Fitting a minibinder to a Kangiella sigma factor

The chemical problem is to cover oily side chains without stranding the polar groups beside them. The target, the ECF-subfamily sigma-24 subunit of Kangiella RNA polymerase (possibly one domain of it), presents helical leucines and isoleucines among serines and charged residues. All structures and binding effects here are computed, not measured.

Target: MSFATPCSKKLIKQALAGDRTAYGQIYNIYKQPVYSLAYRMLQNPDAALDILQQVFLKLMTRLSDVKDPSKLGSWLKRVTYNCVIDHIRGNGREVVGFEDDHFVNDTFSAQHQSFADYDLDTLLQALSVRERAVLILFSIEEYTHQEIASEMGISESNSKQIYSRSLKKLSQLARLERYSGKEVNSYE

Starting binder: MDEEILAEILFKFLYRFKYLNKDFTKESIEEFLRKQLKKNGVDVSDEEFDEIVEALQKIAEKA

Co-folded model of the target and the binder:
Amino acid sequence: MSFATPCSKKLIKQALAGDRTAYGQIYNIYKQPVYSLAYRMLQNPDAALDILQQVFLKLMTRLSDVKDPSKLGSWLKRVTYNCVIDHIRGNGREVVGFEDDHFVNDTFSAQHQSFADYDLDTLLQALSVRERAVLILFSIEEYTHQEIASEMGISESNSKQIYSRSLKKLSQLARLERYSGKEVNSYE
Amino acid sequence: MDEEILAEILFKFLYRFKYLNKDFTKESIEEFLRKQLKKNGVDVSDEEFDEIVEALQKIAEKA
């Protein structure tokens, strides 16, 4: 299942009326994409499970904010990102685990590997947690740097710098310089 | 093309392929690349376009 999976209007109305079976069905549709997204950003299974629980607790209290059934998936995706960002900032939770682990950088000392040789999780683990967050929020989820800055408590300039640094790391690891050897002084 | 723009396009493709579990044909790869170039306001030669398509096909083959 994905965040794009539609949820019927009937199911949402039943859950709003307090039908726990209907709520359980909504959970079963979206539990996997919520967990997977949290894991991609945090690279920590226990933290991702914690995010999953937080997201669905928020759904129980905020389902009425979803006025269009076709937007439930995107609403859950946004709530998931908000919970992950709060986790990264340590907002009301003990910040442990991920900061205590050193990323193993051995996979990123290898040169001459193409981007196609990398597993997605390996590439993401090469980045800091803030670099992963900015990279995914901007490039995949199409947040603006202003939105990222507001959500993460950083400046818009800092968000742009983190983003550029993350892409530069990916480019260097994947030897993308050969594909971009032309010069970059095209228009602005 | 700017190496950061290229890195973004390749990362988006890898993420979509792995996350969405999609089968990519050459045609769908070309459509993806055209959309990304348009979003970034970048024009490339036909030769460079074909080179990037080949790189994306290699990512899809190794998954």

The binder has three helices, the first making most of the contacts. Each trial makes one or more replacements in the parent, the best binder so far.

Q: In trial 1, which direction does predicted affinity move with p.Tyr19Phe?

A: Nowhere; it stays put. Binder Tyr19, on the first helix, only grazes target Arg40, whereas phenylalanine rests against the target's Arg40 and Leu120. The closer contact brings no evident gain, and tyrosine remains.

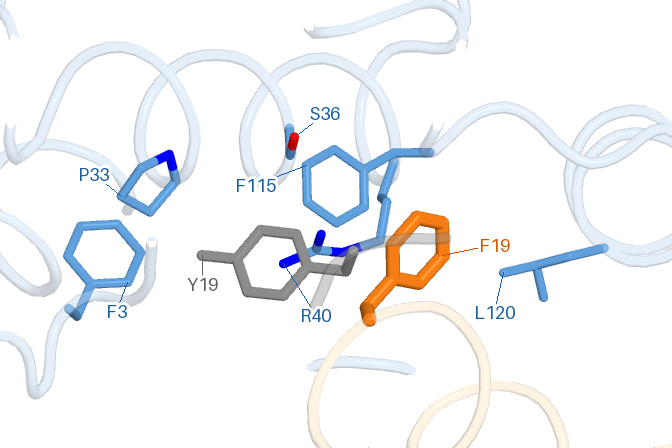
The p.Tyr19Phe site near target Ser36, Arg40 and Leu120, with the old side chain gray, the new one orange and target residues blue. Only one of the repeated predictions is pictured each time, with dashes for its possible hydrogen bonds; the description keeps to bonds found in a majority of the models.

Q: In trial 2, is the p.Tyr15Trp variant predicted to hold the target as well as before?

A: Yes, and even better. On the first helix, tryptophan keeps tyrosine's contacts with target Arg40, Ile136 and Ile140 and trades Leu120 for Leu37. Its larger ring plausibly covers this greasy patch more fully. The binder also shifts, letting its Tyr19 hydrogen-bond to the backbone of target Leu37. This becomes the parent.

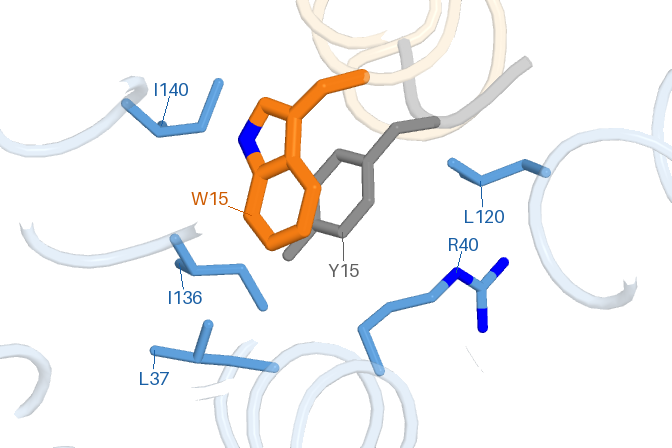
The p.Tyr15Trp site with target Leu37, Arg40, Leu120, Ile136 and Ile140.

Q: In trial 3, is p.Glu3Pro/p.Glu51His a weaker or stronger partner in the model?

A: Stronger, it appears. Binder Glu3 forms a salt bridge with target Arg175; proline instead lies against the target's Leu176 and Glu177 as the binder repositions. Proline often suits a helix's first turn. Position 51, on the third helix, has no lasting contact either way, but neither replacement is tested alone. Both carry forward.

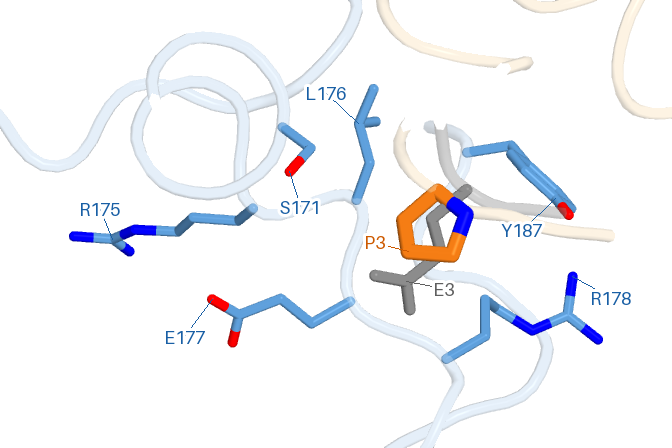
The p.Glu3Pro site with target Arg175, Leu176 and Glu177.

Q: In trial 4, which way does p.Lys62Arg move computed affinity?

A: Neither way. At the end of the binder's third helix, both residues form a salt bridge with target Asp117, so either positive group seems adequate. Lysine stays.

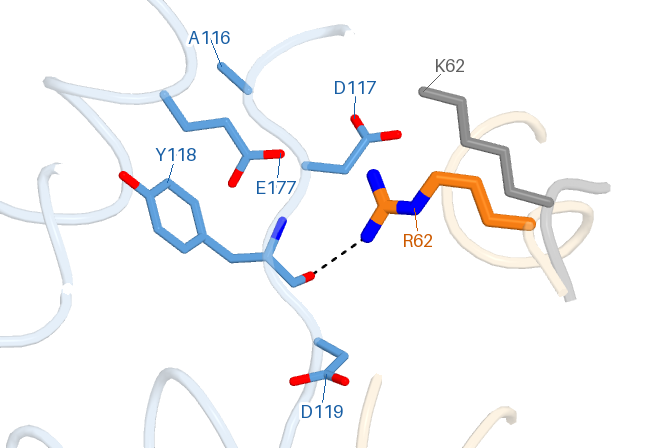
The p.Lys62Arg site with target Ala116, Asp117 and Tyr118.

Q: In trial 5, is p.Glu4Lys expected to hold on as well as its parent?

A: Yes, just as well. Near the binder's amino terminus, lysine keeps glutamate's packing against target Leu167 and Lys168 and adds a hydrogen bond to Ser164. Tolerance of opposite charges suggests that the side chain's carbon stem matters more than its tip. The parent stands.

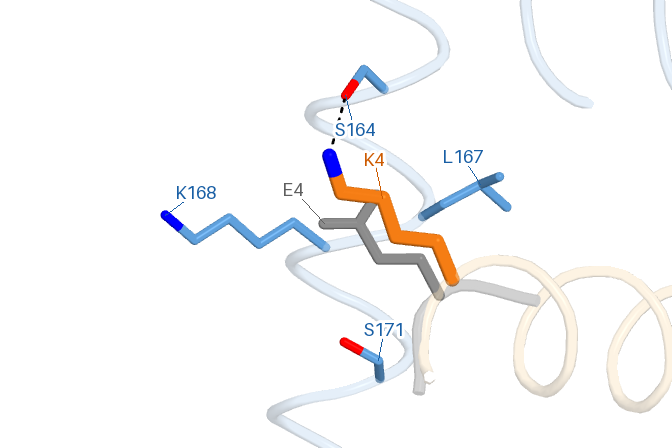
The p.Glu4Lys site with target Ser164, Leu167 and Lys168.

Q: In trial 6, is p.Glu8Asp/p.Phe11Ile/p.Ile59Leu modelled as a weaker or stronger partner?

A: Apparently neither. On the first helix, Asp8 keeps glutamate's hydrogen bond to target Tyr163 and adds one to Ser139. Binder Ile11 retains target Leu135 and Leu170 and gains Leu123, but loses phenylalanine's reach to Leu120, Leu124 and Ile140. On the third helix, Leu59 keeps target Ala116 but loses Phe115. Gains and losses may cancel; none is kept.

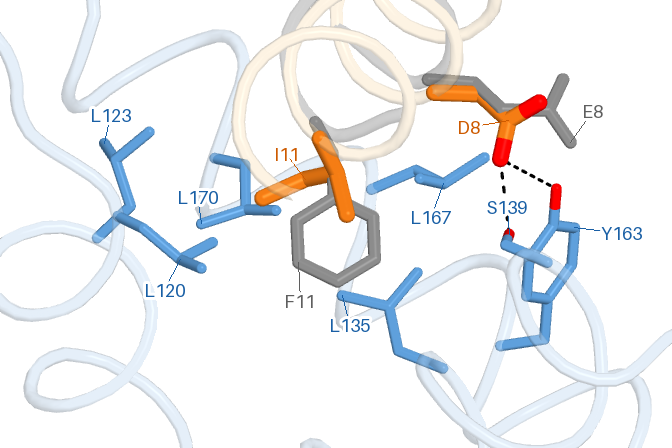
The p.Phe11Ile and p.Glu8Asp sites with target Leu123, Leu135, Ser139, Tyr163 and Leu170.

Q: In trial 7, where does predicted affinity go with p.Glu4Lys/p.Glu8Asn/p.Lys18Gln?

A: Upward. Binder Lys4 again bonds to target Ser164, and Asn8 moves glutamate's hydrogen bond from target Tyr163 to Ser139. Farther along the helix, the parent's Lys18 has no stable contact, but glutamine nestles against target Asp119 and Leu120 and hydrogen-bonds to the latter's backbone. Since p.Glu4Lys alone changes little, the new amides or the combination probably account for the gain. All three enter the parent.

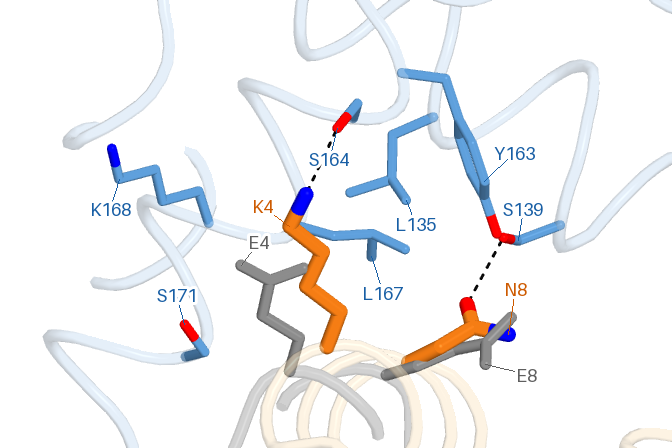
The p.Glu4Lys and p.Glu8Asn sites with target Ser139, Tyr163, Ser164, Leu167 and Lys168.

Q: In trial 8, does p.Gln18Arg hold on as well in the calculation?

A: No, it holds on less well. Arginine loses glutamine's packing on target Asp119 and Leu120, along with the backbone hydrogen bond. Like lysine before it, it finds no settled partner despite the nearby acid, suggesting that a shorter, neutral amide fits better. Glutamine stays.

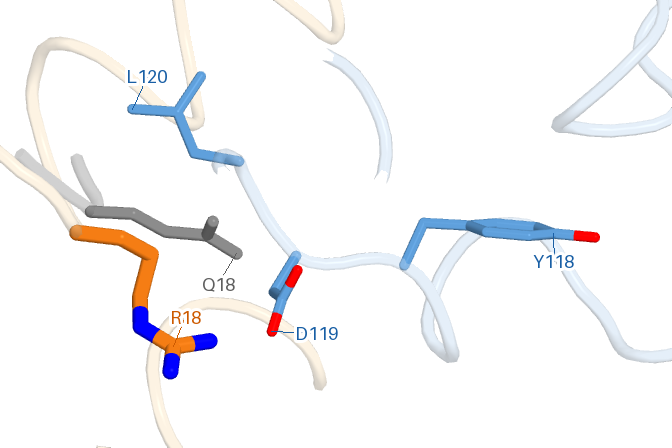
The p.Gln18Arg site with target Tyr118, Asp119 and Leu120.

Q: In trial 9, is p.Phe17Val/p.Lys22Leu/p.Ala60Val predicted to be weaker or stronger?

A: Neither, it seems. These binder positions, in the first helix, a loop and the third helix respectively, make no sustained target contact before or after, so the new nonpolar groups presumably cover nothing useful. The parent is unchanged.

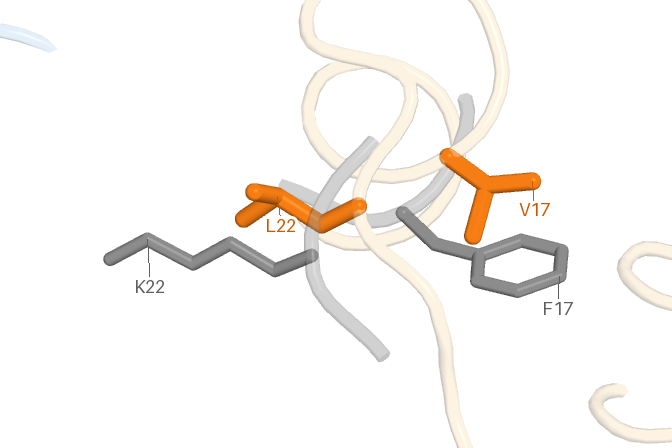
The p.Phe17Val and p.Lys22Leu sites, with no target residue near enough to draw.

Q: In trial 10, which direction does modelled affinity take with p.Asn21Asp/p.Ala55Thr?

A: Downward. Binder loop position 21 has no lasting contact in either form, while Thr55 on the third helix just brushes target Ala116, which alanine does not. Elsewhere contacts come and go, with binder Leu14 losing target Leu123, but they offer no clear explanation. Both replacements are dropped.

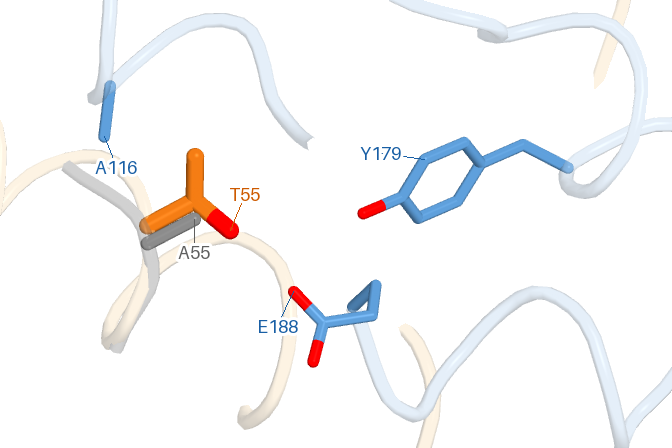
The p.Ala55Thr site with target Ala116 and Tyr179, the old binder superimposed on the new pose.

Q: In trial 11, is p.Lys62Arg expected to hold as well as the present parent?

A: Yes, about equally. Binder Lys62 now hydrogen-bonds to the backbone of target Ala116 besides pairing with Asp117. Arginine keeps the backbone bond but merely rests against the aspartate, so this salt bridge may be dispensable. Lysine is retained.

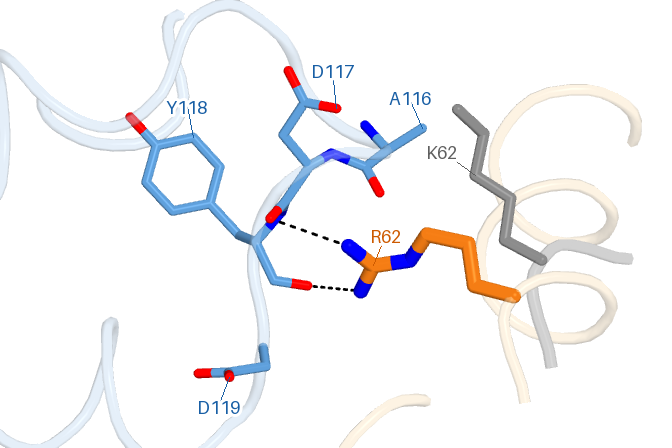
The p.Lys62Arg site with target Ala116, Asp117 and Asp119.

Q: In trial 12, is p.Leu14Phe computed to be a weaker or stronger partner?

A: Weaker, it appears. On the first helix, leucine sits against target Leu120 and Leu123; phenylalanine touches these plus Tyr118 and Asp119. More contact need not mean a better fit: the rigid ring may crowd the target's loop. Leucine stays.

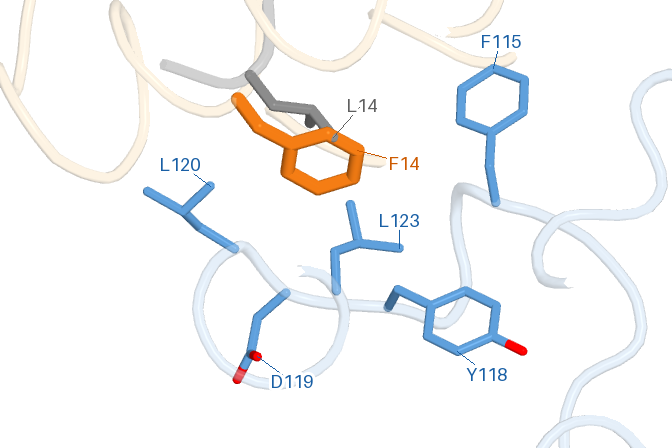
The p.Leu14Phe site with target Tyr118, Asp119, Leu120 and Leu123.

Q: In trial 13, how does predicted affinity respond to p.Ile5Thr/p.Ser45Thr/p.Ala55Thr?

A: It stays put. Neither old nor new residues, in the first helix, a loop and the third helix, engage the target steadily. Tolerance of binder Thr55 here points to Asp21, or the pairing, as the trouble in trial 10, without proving it. None carries forward.

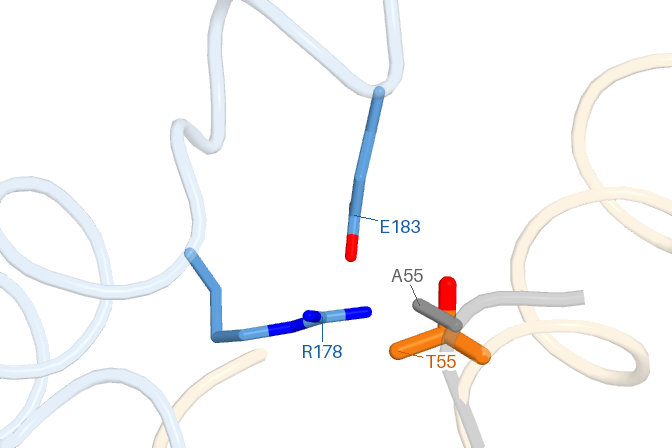
The p.Ala55Thr site with target Arg178 and Glu183.

Q: In trial 14, does p.Asp43Glu/p.Glu61Asp/p.Lys62Arg keep its modelled hold?

A: Yes, to about the same degree. The acid swaps, in a binder loop and the third helix, preserve charge and lack persistent contacts before and after. Binder Arg62 again keeps the backbone bond to target Ala116 and trades the Asp117 salt bridge for packing. The parent stands.

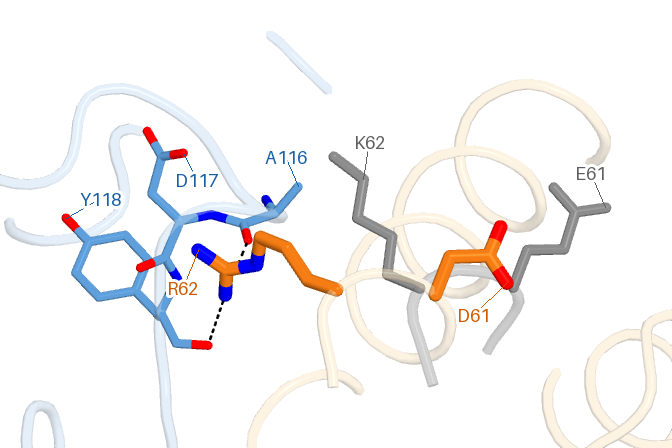
The p.Lys62Arg and p.Glu61Asp sites with target Ala116, Asp117 and Tyr118.

Q: In trial 15, is p.Tyr19His a weaker or stronger predicted partner?

A: Apparently neither. Tyrosine leans on target Ser36 and Arg40 and bonds to the Leu37 backbone; histidine touches all three but hydrogen-bonds to Ser36 and Arg40 instead. One polar arrangement seems to substitute for another, and tyrosine remains.

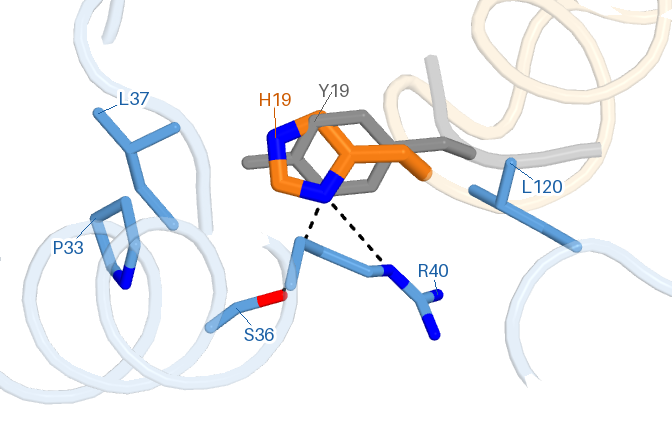
The p.Tyr19His site with target Ser36, Leu37 and Arg40.

The best design overall comes from trial 7 and carries p.Glu3Pro/p.Glu4Lys/p.Glu8Asn/p.Tyr15Trp/p.Lys18Gln/p.Glu51His. It is predicted to bind far better than the starting binder, with a confidently modelled interface.

Final binder: MDPKILANILFKFLWRFQYLNKDFTKESIEEFLRKQLKKNGVDVSDEEFDHIVEALQKIAEKA

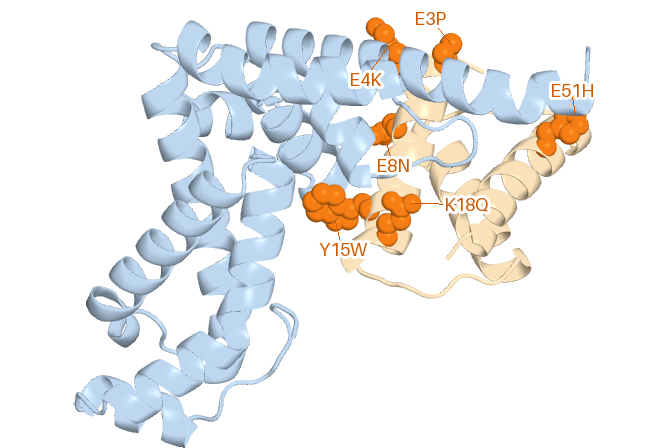
The whole final complex, with the target pale blue, the binder pale orange and side chains that differ from the start as orange spheres.

The predictions favor a first helix with a nonpolar center: binder Ala7 against target Leu170, Phe11 among the target's Leu120, Leu124, Leu135 and Ile140, Leu14 against target Leu123, and a large tryptophan at 15 spanning target Leu37, Ile136 and Ile140. Around this they favor hydrogen-bonding groups, notably glutamine at binder position 18 for the target's Leu120 backbone and, less certainly, asparagine at 8 for target Ser139.

Binder position 4 accepts either charge, 19 accepts several rings, and 62 takes lysine or arginine beside target Asp117, while binder Lys39 pairs with target Glu142. The predictions discourage phenylalanine at 14, arginine at 18, and Asp21 combined with Thr55, and they give little reason to choose a replacement merely because it adds contacts.